Antibody mutants against a Hymenobacter CAP domain-containing protein

The target, a CAP domain-containing protein from Hymenobacter, possibly one domain of it (residues unprefixed): MKFLPLLVLVLFSTLTQASAPALTATRAAWTDVRATSTLLQQLNSYRRRSGLPPLVLSETACRAARLQAAYNLTHHTHGHYHPQYATPRERLMAVGHHFEKASGFVSYGFENCVRFRGMRAKDLRSIEEQILRAYQQSPKHNAALLDPNPTKVGIATLYDGDELQNSIVFCI

The starting antibody Fv (heavy chain H: and light chain L:, each numbered sequentially): VH: EVQLQQSGTVLARPGASVKMSCEASGYNLTSNKMHWVKQRPGQGLEWIGAIDLSDGRTSYIQKFKGKAKLTAVTSTTSVYMELSSLTNEDSAVYYCTLYVSELDEGYWGQGTLVTVSA VL: EIVLTQSPVTLSVTPGDSVSLSCRASRDVEVFLHWFQQTSHESPRLLIKYISELDSGIPSRFSGSGSGTDFTLSINSVETEDFGMYFCQQTFGSPYTFGGGTKLEIK

Computed backbone of the complex, before any changes:
Amino acid sequence: MKFLPLLVLVLFSTLTQASAPALTATRAAWTDVRATSTLLQQLNSYRRRSGLPPLVLSETACRAARLQAAYNLTHHTHGHYHPQYATPRERLMAVGHHFEKASGFVSYGFENCVRFRGMRAKDLRSIEEQILRAYQQSPKHNAALLDPNPTKVGIATLYDGDELQNSIVFCI
Amino acid sequence: EVQLQQSGTVLARPGASVKMSCEASGYNLTSNKMHWVKQRPGQGLEWIGAIDLSDGRTSYIQKFKGKAKLTAVTSTTSVYMELSSLTNEDSAVYYCTLYVSELDEGYWGQGTLVTVSA
Amino acid sequence: EIVLTQSPVTLSVTPGDSVSLSCRASRDVEVFLHWFQQTSHESPRLLIKYISELDSGIPSRFSGSGSGTDFTLSINSVETEDFGMYFCQQTFGSPYTFGGGTKLEIK
């Protein structure tokens, strides 16, 4: 009789804890909570109150945001680290984002990331306000929301039943 | 709901060009890319390229560079694809498709059948 | 160009069977792997996005899983309307590419 019934590497029969990280729990365990439209509206309302033009949603920026949010959620970490695409600019380039030309040297994008743990489904009903408030209460993240240089934004908000990860990518 | 309406069936001769359209309705799609896909009878799906609806920039798979040309009318959700120097290999159904990030949903047009015959 | 290889090419089953369809990418596509269904002569429709997220209105008998380069579409208890073609697609890198498809047919 085996003492480690989870030793099996086959998808659902078990096999070993010595294998790669949680094979069945990675990437396949999360869903998009569909917060993008509402969060964009709230972000642009906040920017307007501060005298800034609205940001335009970019599909490629949303994919760059999802690349980081999915990494963070899968590995239960937070921040801007990614082993293959270390910066928001690299993530934008990887997904094929076209950077508009700007006067002077302004390349790239930058990013806000936030993690919430212990989230129940009922807590998601106000998630957009919670995310925006969390960024507003952090001076560095708030400065990113109100940066006058970006013209475009990408948003991803992912949830695995307990942890929620948001990434907002600001770019040109 | 978003709908993608494509132009009707085209019968063309080898060497000619054809221009087909895809019009999106039911939502404001200013930040989206329209993608084009080819499907020959009994075969799989082949990505041709995409056009960014905000600025008209295009990208193509290498096989279709010089064969397909995507254009969009500024301030509308209408996209056009022109296929040039038609051969029998161009006989296919051509789909437009897009993913609406704001809605987290994907949409496909009904397809345009192009038949190239002598 | 990222190549997607689907297997099997054809899968013959009886309604009520459960099946799994495979898609393998030539390199890591992160989370940007999607599945489309095409029944009869209709347009393809988005079935599953980002590996495992069901598109709106898709029955829960469909599920997706995988990571890195190996992905699976599963159908629990195949229904008559499920017969047709299934394609995977990657949108990680341009050009975007499709797999060759798996035909799900009645035995």

All structures and binding effects here are computed estimates that experiments would have to confirm.

1. Q: What does the swap L:Ser52Val in CDR-L2 do? A: Predicted binding is improved, and this mutant becomes the current lead. Serine rests on target Ala28 and hydrogen-bonds to its backbone. Valine gives that up to lie against Trp30, which L:Tyr50 releases. A small nonpolar branch beside the indole ring appears to be worth more than the polar bond.

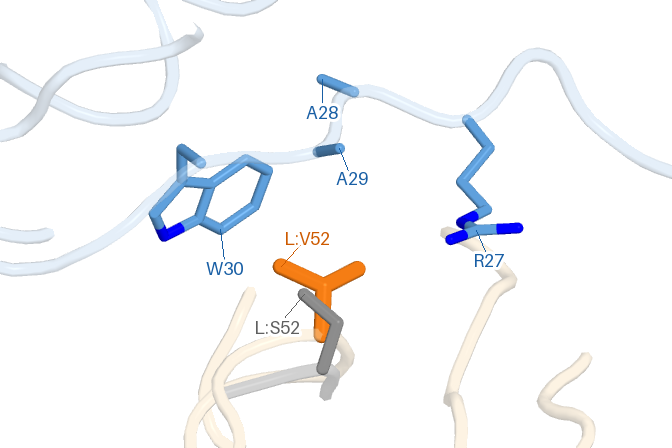
L:Ser52Val near target Ala28, Ala29 and Trp30, with the old side chain gray, the new one orange and target residues blue. Dashes in these pictures mark polar contacts in a single prediction; the text follows the consensus of the predictions, so the two can differ.

2. Q: What happens with H:Asn32Arg (CDR-H1), L:Glu30Arg (CDR-L1) and L:Ser56Lys (CDR-L2)? A: They are predicted to weaken binding greatly and are dropped. In the current lead, L:Glu30 lies against Leu67 and Tyr85, while H:Asn32 grazes Glu59 and L:Ser56 grazes Arg34. The mutant cannot be placed reliably. Added positive charge may suit this arginine-rich surface poorly.

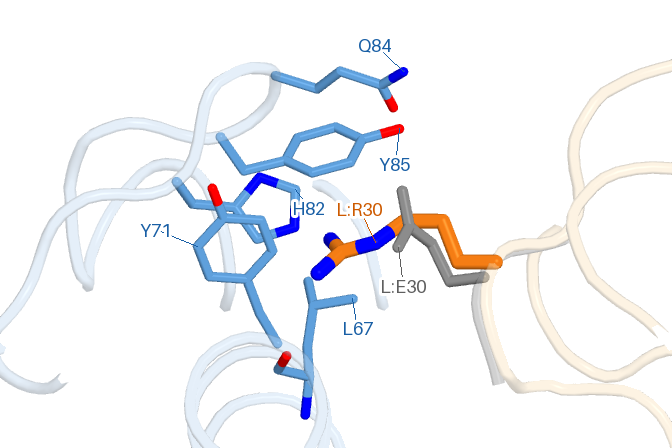
L:Glu30Arg overlaid on the earlier design's pose, near target Leu67, His82, Gln84 and Tyr85.

3. Q: How does H:Ser101Thr (CDR-H3) fare with L:Phe92Leu and L:Ser94Asn (CDR-L3)? A: This mutant is a better predicted binder and takes over as the current lead. Threonine settles against Cys62, which serine only brushes, perhaps helped by its extra methyl. Leucine trades phenylalanine's packing on Tyr85 for light contacts around Arg63, Leu67 and Val95. Neither residue at L:94 holds the target steadily here. No swap can be credited alone.

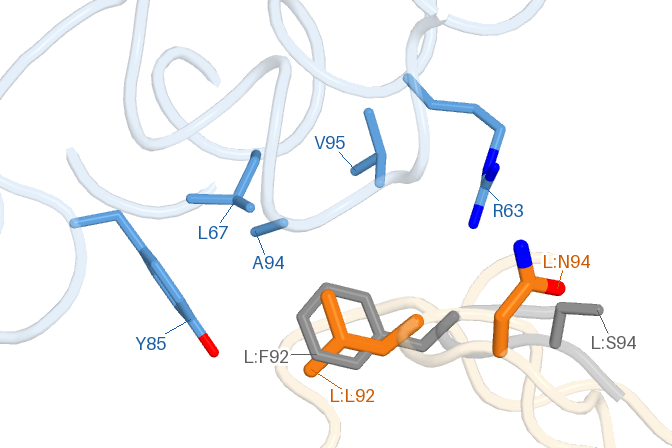
L:Phe92Leu and L:Ser94Asn near target Arg63, Leu67, Tyr85 and Val95.

4. Q: What comes of H:Ser31Tyr (CDR-H1), L:Tyr50Pro (CDR-L2) and L:Leu92Trp (CDR-L3)? A: The mutant underperforms badly in silico and is set aside. No dependable pose emerges. Proline removes the ring lying against Arg66 and may distort its loop, while bulky aromatics replace residues that only skim Leu57 and the Leu67–Tyr85 patch. Any of these could be responsible.

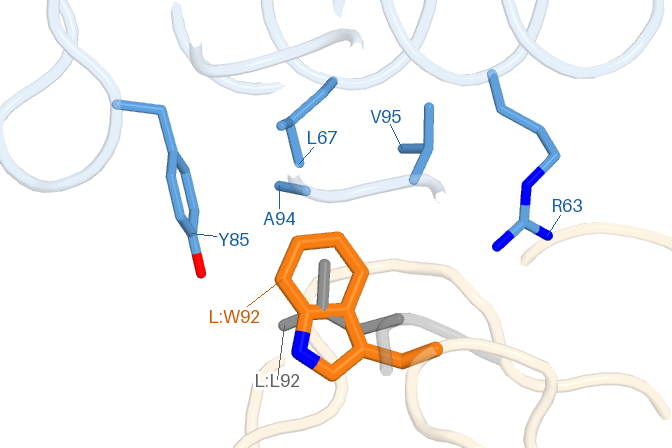
L:Leu92Trp near target Leu67, Tyr85, Ala94 and Val95.

5. Q: What is the effect of H:Gly106Leu (CDR-H3), L:Glu30Gln (CDR-L1) and L:Pro95Ala (CDR-L3)? A: Together they are predicted to strengthen binding, and all enter the current lead. Glutamine keeps glutamate's hydrogen bond to His82 and packing on Tyr85, adding a bond to Gln84 and contact with Leu67. An amide can both donate and accept hydrogen bonds, which may suit this loop. The other swaps make no lasting target contact but could act through loop shape. Elsewhere, H:Tyr99 now meets Glu59.

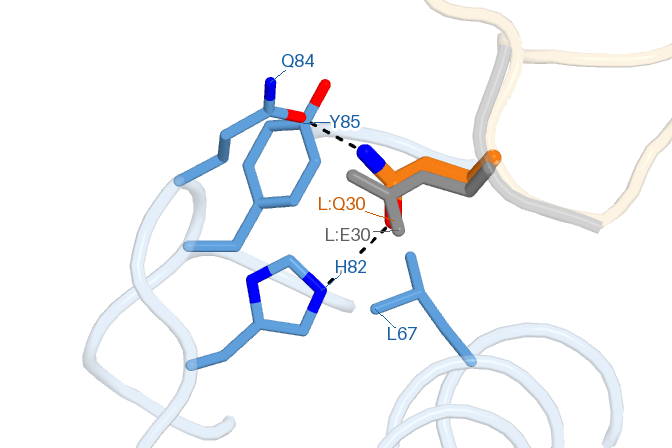
L:Glu30Gln near target Leu67, His82, Gln84 and Tyr85.

6. Q: How does L:Phe32Trp in CDR-L1 perform alone? A: Predicted binding is sharply reduced, so phenylalanine stays. Its ring sits against Arg63, Leu67 and Val95, whereas the tryptophan mutant has no reliable pose. The larger ring probably does not fit against this target helix.

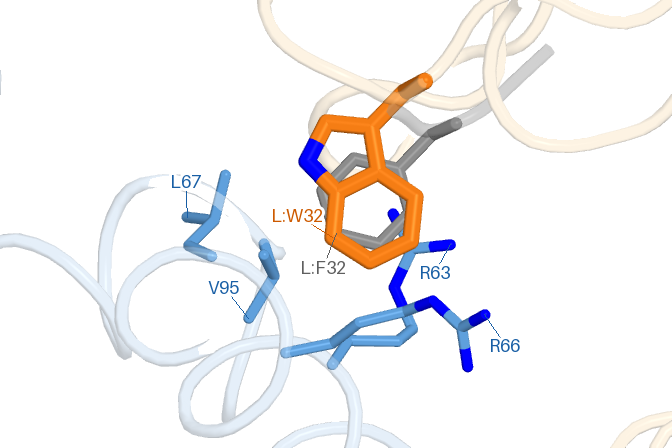
L:Phe32Trp near target Arg63, Arg66, Leu67 and Val95.

7. Q: What about H:Asp55Tyr (CDR-H2), H:Tyr99Glu (CDR-H3) and L:Thr91Ser (CDR-L3)? A: The result is a poorer predicted binder, which is not kept. Tyrosine reaches Lys152 where aspartate grazes His98, and serine preserves the backbone hydrogen bond to Arg63. Glutamate at H:99, however, puts negative charge beside Glu59, a plausible penalty. H:Lys33 gains a salt bridge to Glu59, but H:Asp104 loses one to Arg34.

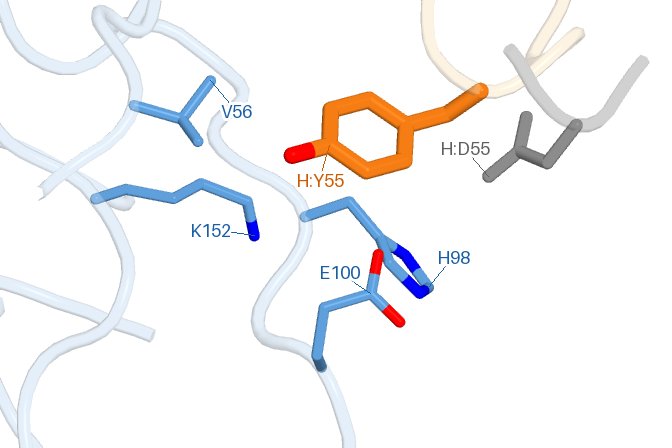
H:Asp55Tyr near target His98, Glu100 and Lys152.

8. Q: What follows from H:Ser31Phe (CDR-H1) with L:Leu92Trp and L:Tyr96Trp (CDR-L3)? A: Predicted binding is much reduced, and the current lead stands. L:Trp92 covers Leu67, Tyr85 and Ala94 more closely than leucine, but L:Gln30 loses its bond to His82, suggesting crowding. H:Phe31 loses serine's light touch on Leu57, and L:Trp96 forfeits tyrosine's hydrogen bond to Arg63.

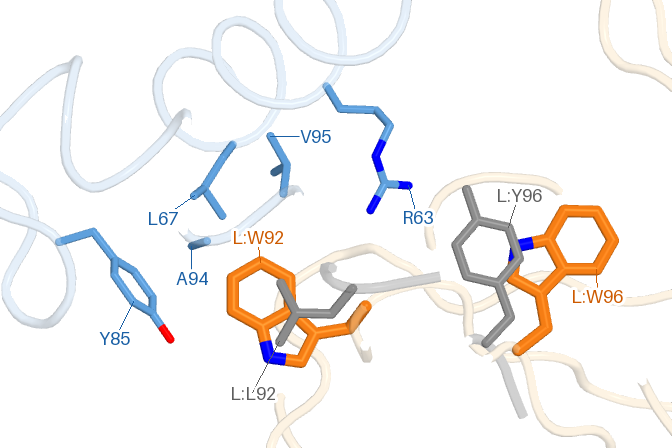
L:Leu92Trp and L:Tyr96Trp near target Arg63, Leu67, Tyr85 and Ala94.

9. Q: How do H:Glu102His (CDR-H3), L:Arg27Tyr (CDR-L1) and L:Tyr96Trp (CDR-L3) do together? A: The mutant outperforms the current lead in silico and replaces it. L:Tyr27 hydrogen-bonds to Tyr85, where arginine has no steady partner. Histidine keeps the backbone bond to Ser37 but leaves Leu57, and H:Lys33 forms a salt bridge with Glu59. These new bonds may explain the gain. L:Trp96 again gives up Arg63, so that swap alone is unlikely to explain mutant 8.

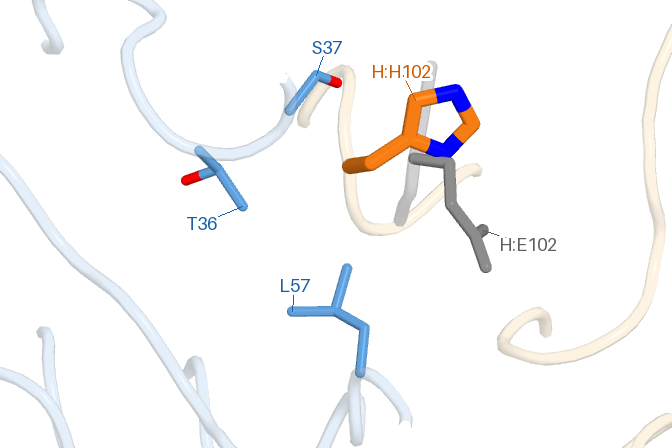
H:Glu102His near target Thr36, Ser37 and Leu57.

10. Q: What do H:Tyr99His (CDR-H3), L:Tyr50Ser (CDR-L2) and L:Asn94His (CDR-L3) bring? A: They are predicted to weaken binding markedly, and none is retained. In the current lead, L:Asn94 now hydrogen-bonds to Arg63 and the Gly96 backbone, and histidine does neither. H:His99 only skims Glu59, where tyrosine packs. Serine replaces ring packing on Arg66 with a hydrogen bond and meets Trp30. The pose shifts, and H:Thr101's new bonds to Glu59 apparently cannot compensate.

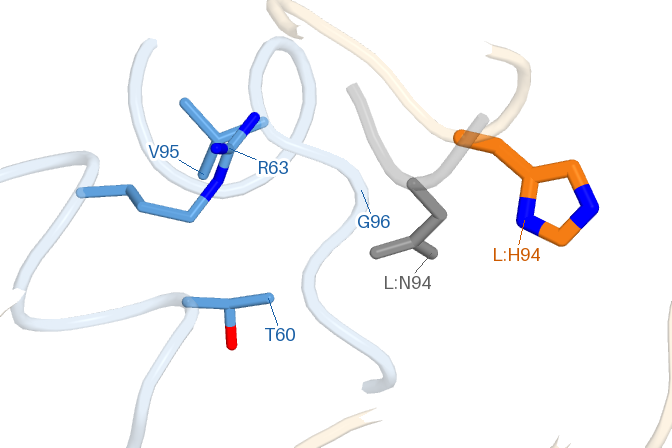
L:Asn94His near target Thr60, Arg63 and Gly96.

11. Q: How does L:Tyr50Asp (CDR-L2) fare with L:Gly93Met and L:Asn94His (CDR-L3)? A: This is a far poorer predicted binder and is discarded. Aspartate adds a salt bridge to Arg66, which tyrosine simply lies against. But methionine loses glycine's backbone bond to Arg63 and merely brushes Ala94, while histidine again loses Arg63 and Gly96. The new ion pair seems not to repay the disruption of CDR-L3.

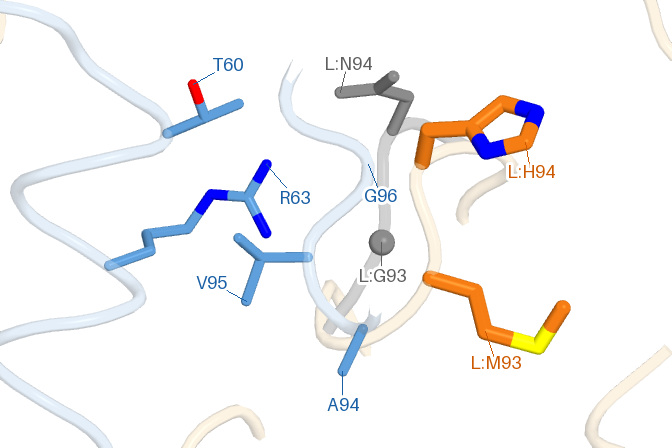
L:Asn94His and L:Gly93Met near target Arg63, Ala94 and Gly96.

12. Q: What happens with L:Gln30Met and L:Phe32Trp (CDR-L1) plus L:Leu92Asp (CDR-L3)? A: Predicted binding is heavily reduced, and the swaps are dropped. The mutant has no trustworthy pose, as with L:Phe32Trp alone, so that swap may suffice. Methionine also lacks the amide that bonds to His82 and Gln84, and aspartate puts charge where leucine's backbone holds Arg63.

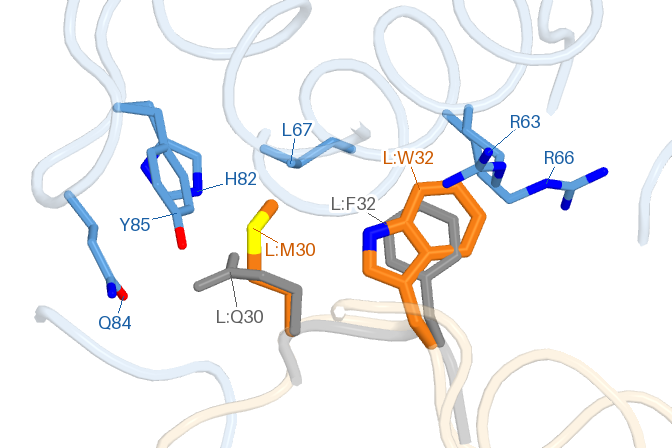
L:Gln30Met and L:Phe32Trp overlaid on the earlier design's pose, near target Arg63, Leu67, His82 and Gln84.

13. Q: What results from H:Arg57Thr (CDR-H2) with L:Tyr27Leu and L:Val31Trp (CDR-L1)? A: The mutant underperforms by a wide margin in silico and is not kept. Threonine loses arginine's packing and hydrogen bond with His98, and leucine loses tyrosine's bond to Tyr85. Tryptophan retains valine's contacts with Trp30 and Ala70 but exchanges Arg66 for Thr74. Losing polar anchors on both chains is a likely cost.

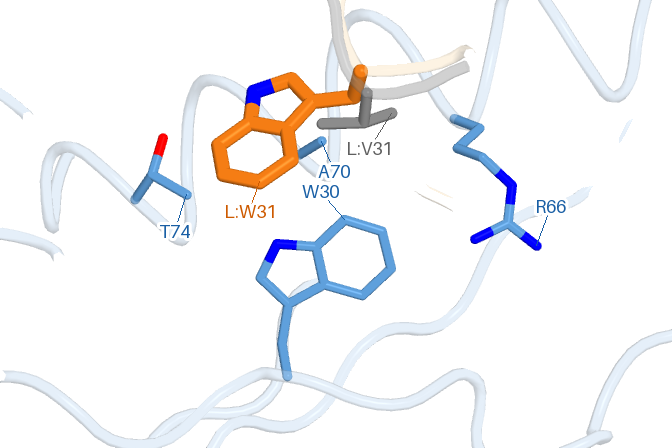
L:Val31Trp near target Trp30, Arg66, Ala70 and Thr74.

14. Q: What does L:Thr91Ser in CDR-L3 do by itself? A: Predicted binding is essentially unchanged, and the current lead keeps threonine. Both residues bond to Arg63 through their backbone, so the methyl seems to matter little. This suggests that the heavy-chain swaps account for mutant 7, although that mutant comes from an earlier lead.

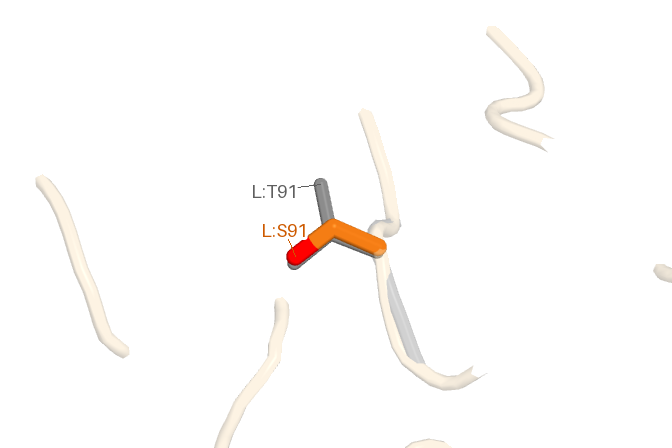
L:Thr91Ser, with no target residue close enough to be drawn.

15. Q: What about L:Val52Pro (CDR-L2) with L:Gly93Pro and L:Asn94Asp (CDR-L3)? A: The set is predicted to weaken binding and is left behind. L:Pro52 only grazes Ala28, giving up valine's packing along Ala28, Ala29 and Trp30. L:Pro93 loses the backbone bond to Arg63. Aspartate forms a salt bridge with Arg63 but loses Gly96 and sits near Glu59, whose like charge may offset the benefit.

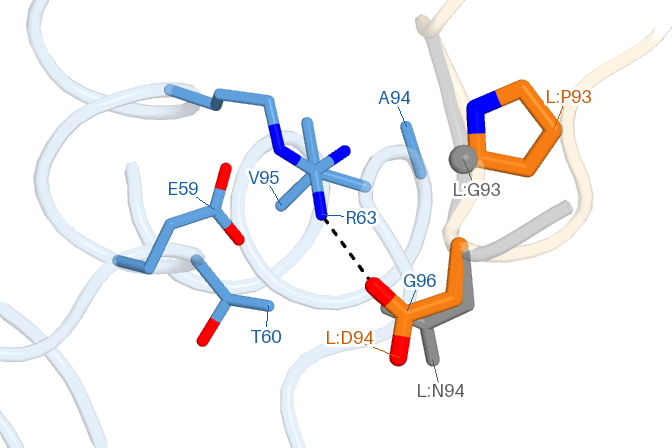
L:Asn94Asp and L:Gly93Pro near target Glu59, Arg63 and Gly96.

16. Q: How does L:Phe32Met in CDR-L1 compare? A: It is a poorer predicted binder, so phenylalanine remains. Methionine still meets Arg63 and Leu67 and adds Arg66, so its own contacts do not explain the decline, though H:Lys33 loses its bridge to Glu59. Taken with the tryptophan result, this suggests the site prefers a rigid ring of phenylalanine's size.

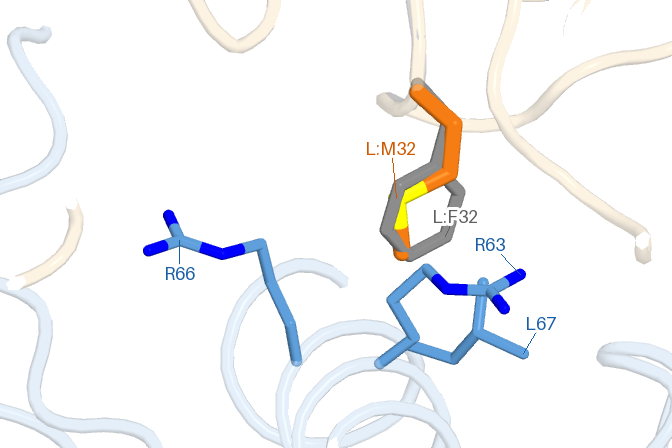
L:Phe32Met near target Arg63, Arg66 and Leu67.

17. Q: What comes of L:Asp28Asn (CDR-L1) with L:Gly93Leu and L:Asn94Pro (CDR-L3)? A: Predicted binding is greatly reduced, and the current lead is retained. L:Asn28 turns a light touch on Gln84 into a hydrogen bond. However, leucine loses the backbone bond to Arg63, and proline rests on Gly96 without asparagine's hydrogen bonds. Salt bridges from H:Lys33 to Glu59 and H:Asp104 to Arg66 also disappear. These losses probably outweigh the new bond.

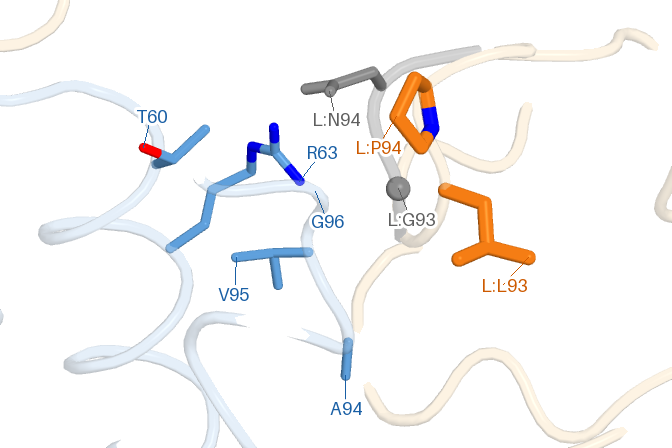
L:Asn94Pro and L:Gly93Leu near target Arg63, Ala94 and Gly96.

The best design overall is mutant 9, which carries the swaps of mutants 1, 3 and 5 along with its own. It has a confidently modelled interface and is a far better predicted binder than the starting antibody.

Its sequence: VH: EVQLQQSGTVLARPGASVKMSCEASGYNLTSNKMHWVKQRPGQGLEWIGAIDLSDGRTSYIQKFKGKAKLTAVTSTTSVYMELSSLTNEDSAVYYCTLYVTHLDELYWGQGTLVTVSA VL: EIVLTQSPVTLSVTPGDSVSLSCRASYDVQVFLHWFQQTSHESPRLLIKYIVELDSGIPSRFSGSGSGTDFTLSINSVETEDFGMYFCQQTLGNAWTFGGGTKLEIK

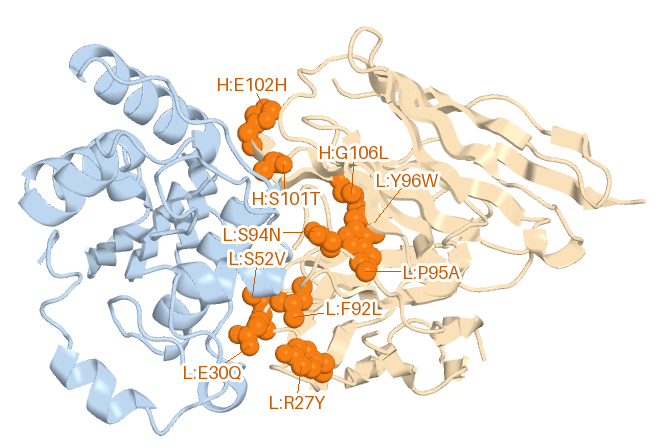
The whole final complex, with the target pale blue, the binder pale orange and side chains that differ from the start as orange spheres.

What does this target want from a binder? The predictions favor a close fit along the helix bearing Arg63, Arg66 and Leu67. L:Phe32 supplies a ring of suitable size, flanked by L:Val31 and L:Tyr50. CDR-L3 holds Arg63 through the backbones of L:Thr91, L:Leu92 and L:Gly93, while L:Asn94 links Arg63 to Gly96. Glycine at L:93 and a small amide at L:94 appear preferable, although their replacements all come with other swaps.

Around this core, the predictions favor a small hydrophobic side chain at L:52 against Trp30 and neutral hydrogen-bonding groups at L:27 and L:30 for the His82–Tyr85 loop. On the heavy chain, they favor keeping H:Tyr99 and H:Thr101 packed near Glu59, H:Arg57 on His98, and the salt bridges from H:Lys33 to Glu59 and H:Asp104 to Arg34 and Arg66.

The clearest things to avoid are tryptophan and methionine at L:32. More tentatively, the predictions disfavor tryptophan at L:92, acidic residues beside Glu59, several added positive charges at once, and gaining a salt bridge at the expense of CDR-L3's hydrogen bonds.